The target is the quinol monooxygenase YgiN from Weissella soli.

Target sequence: MSSIMYLIETTVKEENKAAALELIDRLVESTKKEAGAVDYHWSINGDKINIIEHYADNVATKLHLDGFAVNFGEDFSNLFDVHSCTVYGDPNAEVKEILDGFGAVYMTTVNGFVNSK

Starting nanobody, numbered sequentially along the chain: QVQLVESGGGLVQAGGSLRLSCAASESLLNFRYTGWFRQAPGPEREFVATISRSGRITYYRNSVKGRFTISRDNAKNTVYLQMNNMKPEDTAVYYCAAPRRPLFLSEKDFDYWGQGTQVTVSS

Structure prediction before any mutation:
């Protein structure tokens, strides 16, 4: 119920790859400091760059999304082409309104677990 | 075609206030966000503020946070930018804009633009 996870799938043009990797480093360092950021993984295969994200609750998710929008969003938009955002969890109306802006598709949990820390 | 029209620009002394309005030819509720950008002399428009159609989500450029307030009145189909404690660096043409796609607060993510309204802040 409380955990919110999402997968973002992108492509990056070769000419933007060096700048994209630099931005990824900045995003990882910033997100690492956020309360409630559980997992934040960027992965690459050719021109595809995917992001797996996990936040402890709605508050942590909104903290990340607000910071992303204000501090990184323009640079991200200039460098990455987002193709999908798939959300696992049940975000509240406020978080959902932000994620809807990314074209999110919401998956209802059937079963699973998250190990607490 | 969507038409956005800004109004309320003008000359104001530093420390003063001004309120901009943005009206549209169709419902602004058709867009997930409505925002304000500005352009001083130069080629690039910079993000100022944005508000979601529910009014629940607002974002501000750091340099205007605490001084500017974006709001909306859905009954009047209008979005406002209240600009307080204005500074000479706020001088620019201000544009109302609406996105077609996901919001990343970038000029390129907004497809519909007004013609702009001049705001000049004298020292």
């Amino acid at each position: 119920m409380s955990s919110i996870m999402y997968l973002i799938e992108t492509t990056v043009k070769e000419e933007n790859k060096a700048a994209a990797l630099e931005l990824i480093d900045r995003l990882v360092e910033s997100t690492k400091k956020e309360a409630g950021a559980v997992d934040y993984h960027w992965s690459i295969n050719g021109d595809k760059i995917n992001i797996i994200e996990h936040y402890a609750d709605n508050v942590a998710t909104k903290l990340h999304l607000d910071g992303f929008a204000v501090n990184f969003g323009e640079d991200f938009s200039n460098l990455f082409d987002v193709h999908s955002c798939t959300v696992y969890g049940d975000p509240n109306a406020e978080v959902k309104e932000i994620l809807d802006g990314f074209g999110a598709v919401y998956m209802t949990t059937v079963n699973g677990f998250v190990n607490s820390k | 075609q969507v038409q956005l029209v800004e109004s309320g620009g003008g000359l104001v002394q530093a420390g003063g206030s001004l309120r901009l309005s943005c009206a549209a030819s169709e419902s602004l509720l058709n867009f997930r966000y409505t925002g304000w950008f500005r352009q001083a002399p130069g080629p690039e428009r910079e993000f100022v503020a944005t508000i979601s159609r529910s009014g629940r989500i607002t974002y501000y450029r750091n340099s205007v946070k605490g001084r500017f307030t974006i709001s909306r009145d859905n009954a009047k189909n209008t979005v406002y930018l209240q600009m307080n404690n204005m500074k000479p660096e706020d001088t620019a043409v201000y544009y109302c804009a609406a996105p077609r796609r996901p919001l990343f607060l970038s000029e390129k993510d907004f497809d519909y633009w007004g013609q702009g309204t001049q705001v000049t802040v004298s020292s």

All structures here are computed, and each reported change in binding reflects how a structure prediction model rates the variant's interface, not a measurement.

## Round 1: CDR2 and CDR3

Y59G + P102K + K108R ranks far worse than the starting design, our first reference. In that design, binder Y59 hydrogen-bonds to target D66 and rests against A69 and V70. Binder P102 lies on target G101 and F102, while K108 donates a hydrogen bond to the target's S77 backbone. The variant cannot be placed reliably. Stripping away the tyrosine's ring and hydroxyl is a plausible cause, but the three changes cannot be separated.

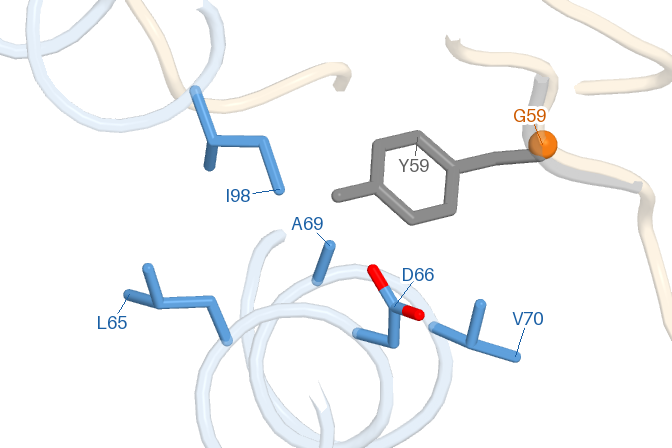
Y59G, overlaid on the earlier pose near target D66, A69 and V70, with the old side chain gray, the new one orange and target residues blue. Each close-up shows one of several predicted models, with close polar atoms joined by dashes; a bond that most other predictions lack is treated as absent in the text.

## Round 2: position 105

L105Y is predicted to be advantageous and becomes the reference. The CDR3 leucine touches target A69 and V70; the tyrosine keeps A69, gives up V70 and reaches F68, G73 and F102. A broad ring probably suits this partly aromatic patch better. Other binder residues adjust: F104 leaves target F68 and G73, L103 gains F76 and S77, and Y33 forms a hydrogen bond to the E97 backbone.

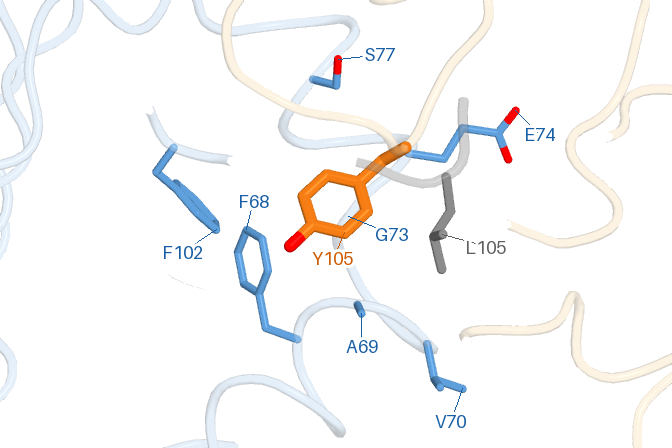
L105Y among target F68, A69, G73 and F102.

## Round 3: CDR1 and CDR3

Y33V + L103F ranks far worse, and the model finds no dependable binding geometry. Valine cannot reproduce the hydrogen bond from binder Y33 to target E97. Binder L103 nestles among target F76, S77, V82 and F102, with a main-chain hydrogen bond to G101, and a phenyl ring may be too bulky there. Either change could be responsible.

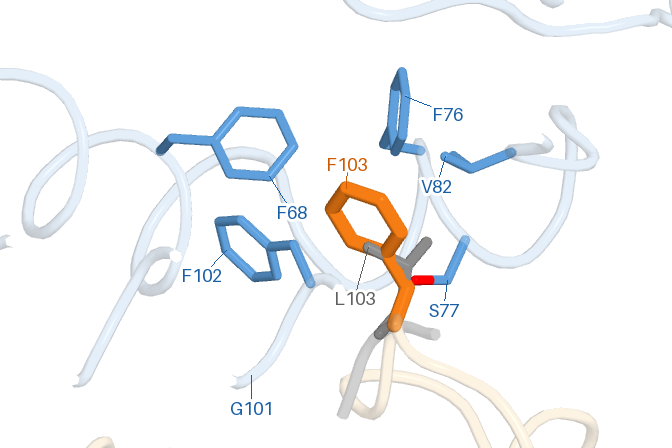
L103F beside target F76, S77, V82 and F102.

## Round 4: position 101

R101D is predicted to be severely damaging. This CDR3 arginine has no persistent contact with the target, yet reversing its charge leaves the complex without a trustworthy pose. The contacts do not explain the result.

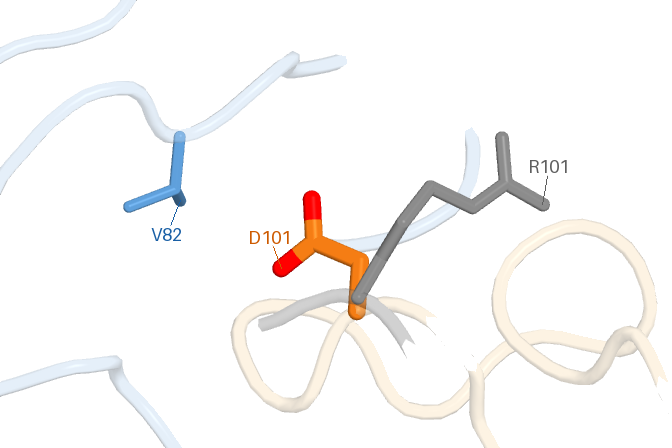
R101D, superimposed on the earlier pose, with target V82.

## Round 5: position 33

Y33W ranks far worse than the reference. The CDR1 tyrosine hydrogen-bonds to the backbone of target E97, whereas the tryptophan only grazes E97, I98 and G101. In this setting, the larger ring seems to give up a polar anchor without gaining close packing.

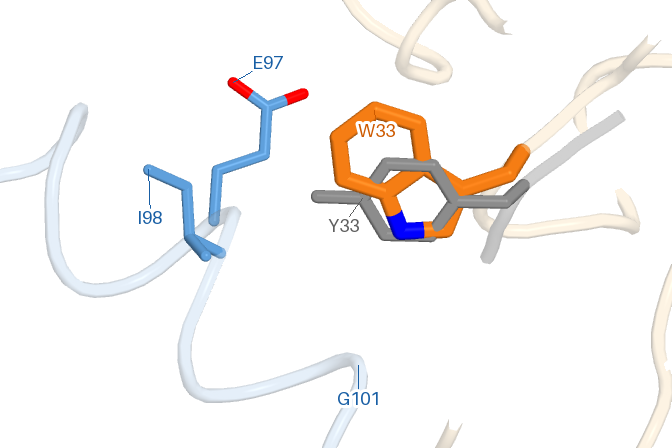
Y33W near target E97, I98 and G101.

## Round 6: all three loops

Y33W + R56V + P102G is predicted to be highly advantageous and becomes the reference. Binder W33 now packs against target I98. V56 keeps the arginine's contact with target E94 but loses its salt bridge to E97. G102 merely brushes target G101, where proline leaned on F102, and binder I57 gains target K62.

Y33W alone ranked far worse against the same reference, so the gain needs at least one of its companions. Perhaps a smaller residue at 56 or a more flexible CDR3 lets the tryptophan settle onto a hydrophobic partner.

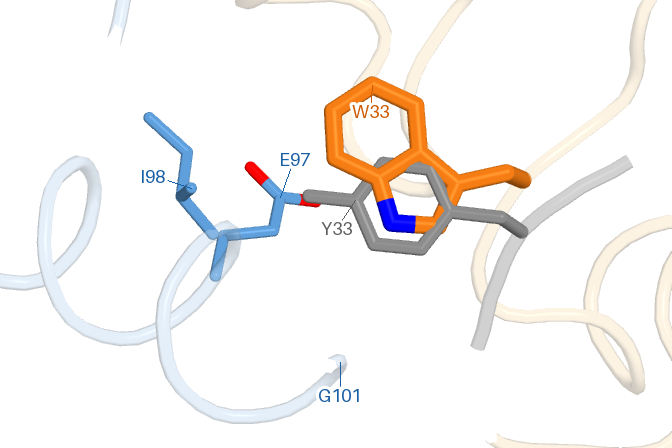
Y33W with target E97, I98 and G101.

## Round 7: CDR2 and CDR3

S52K + I57R + K108A ranks far worse, with no reliable placement on the target. In the reference, binder S52 hydrogen-bonds to target E97, I57 lies against K62, E94 and I98, and K108 binds the S77 backbone and touches N78. Positive charges might look attractive near two glutamates, but long side chains may not fit where compact ones do. Alanine also removes a hydrogen bond donor, so the cause remains open.

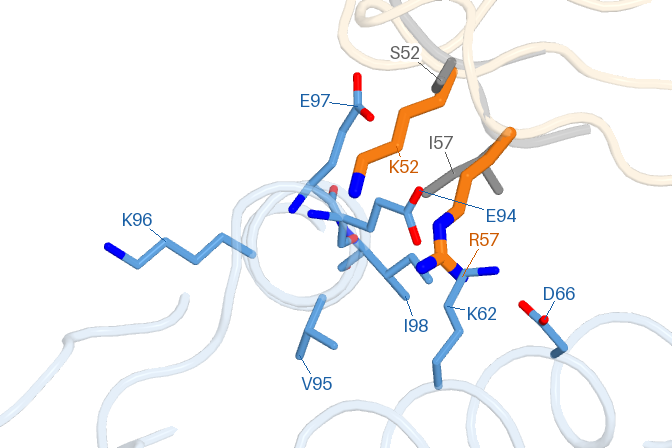
I57R and S52K, overlaid on the earlier pose, near target K62, E94, E97 and I98.

## Round 8: three CDR3 positions

P99A + G102R + F110Y is predicted to be very harmful. Binder positions 99 and 110 have no lasting target contact before or after, and R102 lacks even the glycine's light touch on target G101. Elsewhere, binder W33 loses target I98, I57 loses K62 and L103 loses F76. New contacts, including a hydrogen bond from binder N62 to target N71, do not compensate. The pattern suggests an indirect shift in how the loops sit.

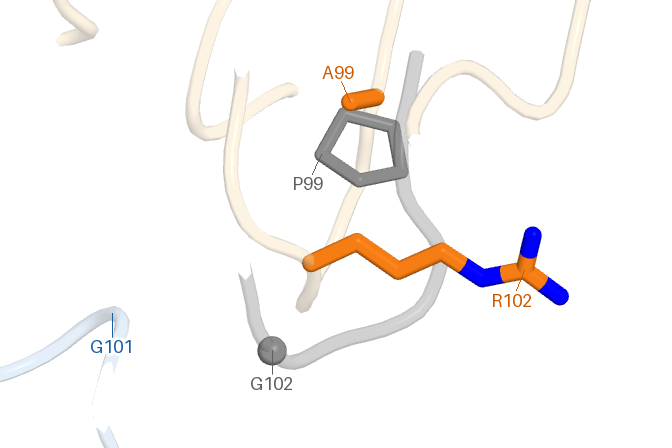
G102R and P99A, shown with target G101.

## Round 9: positions 102 and 104

G102N + F104I ranks far worse and yields no convincing pose. In the reference, these CDR3 residues only skim target G101 and I98, respectively, so lost contacts explain little. Asparagine restricts the backbone more than glycine, and isoleucine branches close to the main chain; either might reshape the loop.

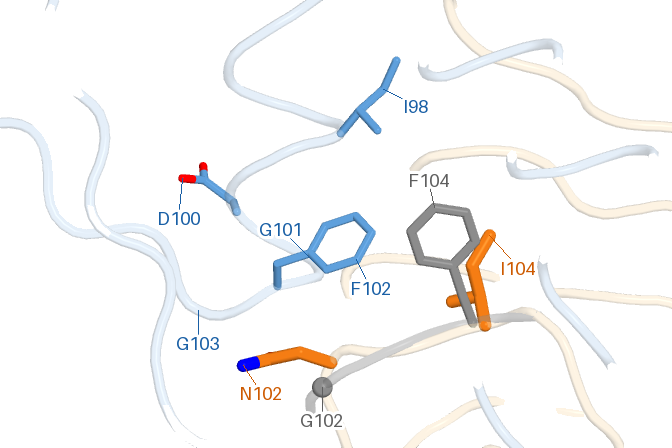
G102N and F104I near target I98, G101 and F102.

## Round 10: positions 102 and 105

G102R + Y105L is predicted to be strongly damaging. Of the tyrosine's target partners, F68, A69, G73 and F102, leucine retains only A69, which agrees with round 2. Binder R102, like glycine, hardly meets target G101. The binder's W33 and I57 again lose target I98 and K62, as in round 8, which also contains G102R. The arginine may therefore share the blame.

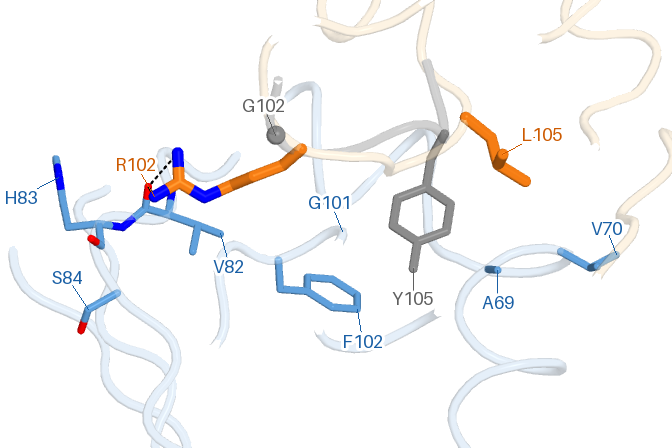
Y105L and G102R with target A69, G101 and F102.

## Round 11: position 99

On its own, P99A ranks far worse, and the model can no longer position the binder with confidence. This CDR3 proline makes no steady contact with the target. Its ring constrains the backbone, so it may hold the loop in a useful shape. This change could also account for much of the loss in round 8.

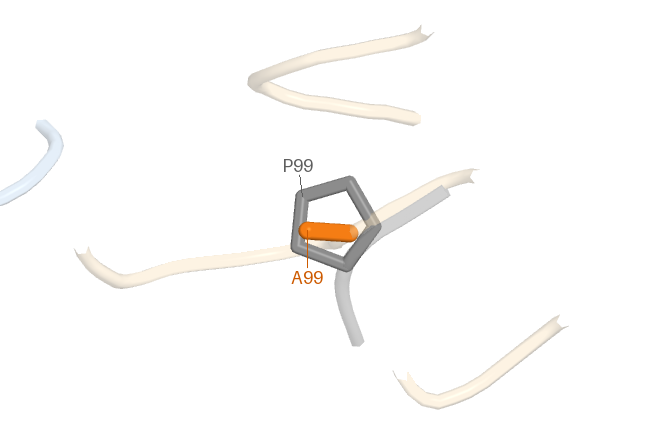
P99A, superimposed on the earlier pose, with no target residue close enough to draw.

## Round 12: position 54

S54F is predicted to be very harmful. The CDR2 serine hydrogen-bonds to target E97 through both its backbone and its side chain. Phenylalanine makes neither bond and scarcely reaches E97, while binder L103 loses target F76 and S77. A large nonpolar ring appears to be a poor partner for this glutamate.

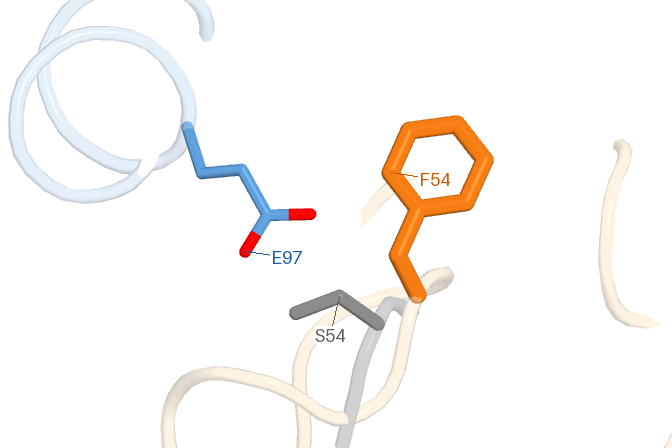
S54F beside target E97.

## Round 13: positions 101 and 110

R101D + F110Y ranks better and becomes the reference. Neither CDR3 position holds a steady target contact before or after, and binder R32 actually loses a salt bridge to target D100, so the contacts offer no explanation. Both changes appeared in much poorer variants, R101D alone on an earlier reference and F110Y in round 8. Their effects may depend on the surrounding sequence, and neither can be credited separately.

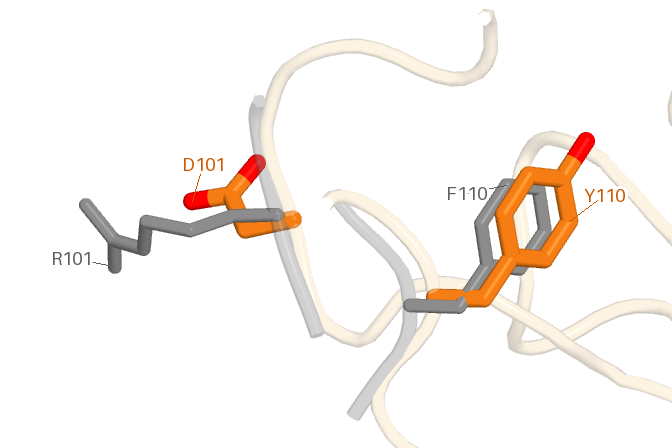
R101D and F110Y, with no target residue near enough to show.

## Round 14: two CDR2 positions

S52R + Y59H is predicted to be severely damaging, and the pose becomes uncertain. Binder S52 hydrogen-bonds to target E97, while Y59 hydrogen-bonds to D66 and packs on A69. Arginine may crowd the serine's site, and histidine may be too short to replace the tyrosine. This echoes rounds 1 and 7, although none of these variants isolates either position.

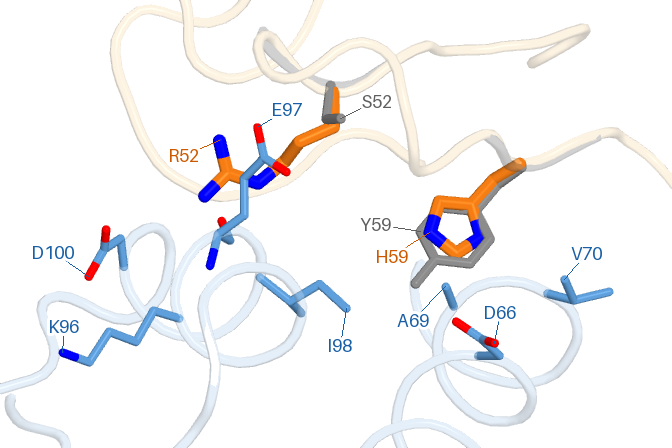
Y59H and S52R, overlaid on the earlier pose, near target D66, A69 and E97.

## Round 15: position 30

N30S is predicted to be harmless, ranking about level with the reference, and is not carried forward. Neither side chain at this CDR1 position engages the target consistently. The salt bridge from binder R32 to target D100 returns without a clear benefit, suggesting that it matters little.

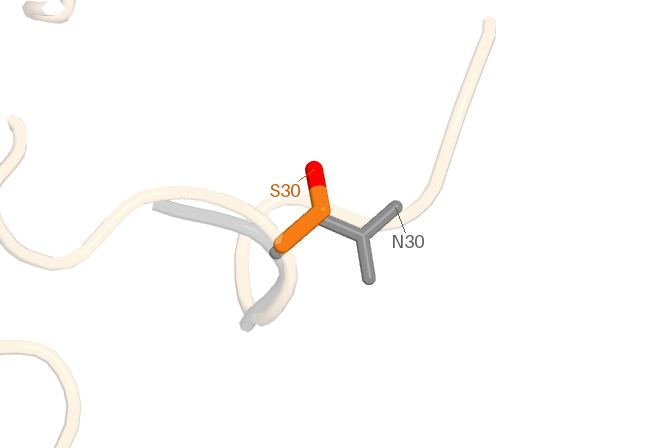
N30S, with no target residue within drawing range.

## Round 16: CDR2 and CDR3

S52T + S54N + F104L ranks far worse and gives no dependable model of the complex. Both binder serines hydrogen-bond to target E97 in the reference, and F104 packs against I98. Threonine and asparagine can also donate hydrogen bonds, but their added bulk may spoil the geometry. Losing the aromatic ring at 104 is another possible cause.

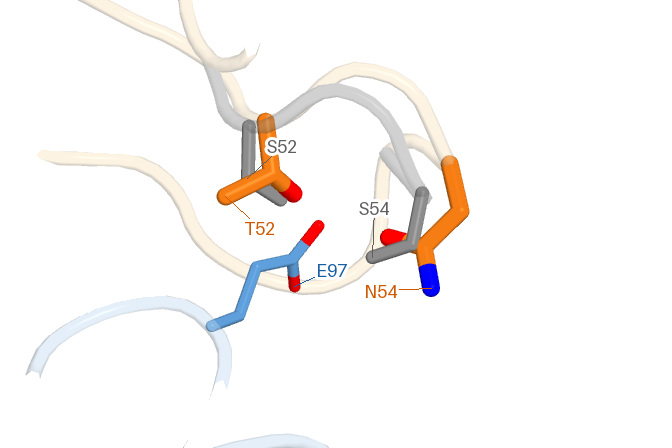
S54N and S52T, superimposed on the earlier pose, beside target E97.

## Round 17: position 103

L103I is predicted to be highly damaging, although it only moves a methyl group. The CDR3 leucine packs against target S77 and F102 and forms a main-chain hydrogen bond with G101. Isoleucine keeps just the F102 contact, and binder W33 loses target I98. Branching next to the backbone probably disturbs the fit that allows this hydrogen bond.

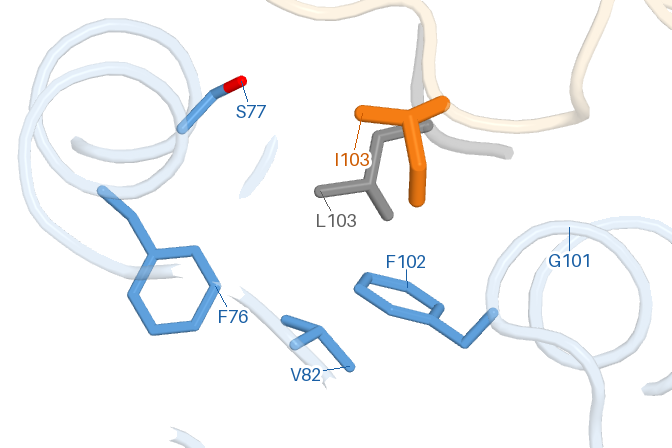
L103I among target S77, G101 and F102.

## Round 18: position 54

S54G ranks worse, though the drop is smaller than with phenylalanine. Glycine keeps the binder's backbone hydrogen bond to target E97 and loses the one from the hydroxyl. Together, the two single changes suggest that both bonds contribute: losing one costs something, and losing both to a bulky residue costs more.

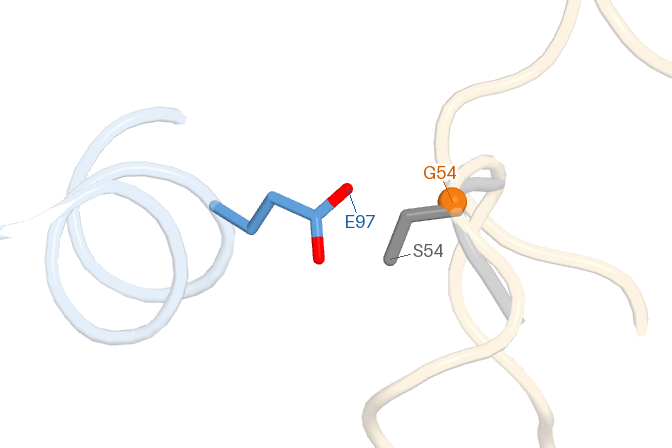
S54G next to target E97.

## Round 19: positions 56 and 102

V56I + G102E ranks far worse. Binder I56 packs on target E94 just as valine does, E102 only brushes target G101, and the salt bridge from binder R32 to target D100 reappears. These contacts do not explain the drop. Every variant replacing the binder's G102 fares badly, which hints at a need for glycine, but each carries other changes too.

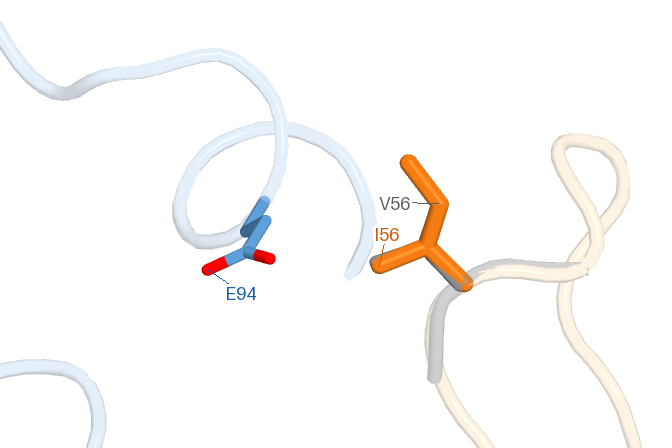
V56I beside target E94.

## The resulting design

The best design is the reference from round 13, carrying Y33W + R56V + R101D + P102G + L105Y + F110Y. It ranks far better than the starting nanobody, and its interface is predicted with confidence.

Final sequence: QVQLVESGGGLVQAGGSLRLSCAASESLLNFRWTGWFRQAPGPEREFVATISRSGVITYYRNSVKGRFTISRDNAKNTVYLQMNNMKPEDTAVYYCAAPRDGLFYSEKDYDYWGQGTQVTVSS

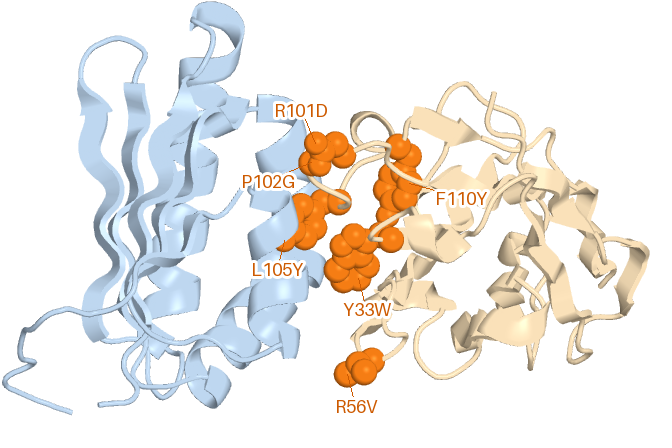
The whole final complex, with the target pale blue, the binder pale orange and side chains that differ from the start as orange spheres.

On this largely helical surface, the predictions favor small polar residues facing target E97. Binder S52 and S54 hydrogen-bond to it, helped by the R53 backbone. Around them, binder V56 and I57 pack on target E94, and I57, W33 and F104 cover I98. The tryptophan is favored only in the company of V56 and G102.

In CDR3, the predictions favor tyrosine at 105, against target F68, A69, G73 and F102, and leucine at 103, with its backbone bonded to target G101. Polar contacts complete the interface: binder Y59 with target D66, S106 with N78, and K108 and D109 with S77. These are retained but never tested singly.

The predictions argue against bulk at binder positions 52 and 54, isoleucine at 103, and replacing P99 or, less certainly, G102. Positions with little or no target contact still need care, as the unexplained gain from D101 with Y110 shows.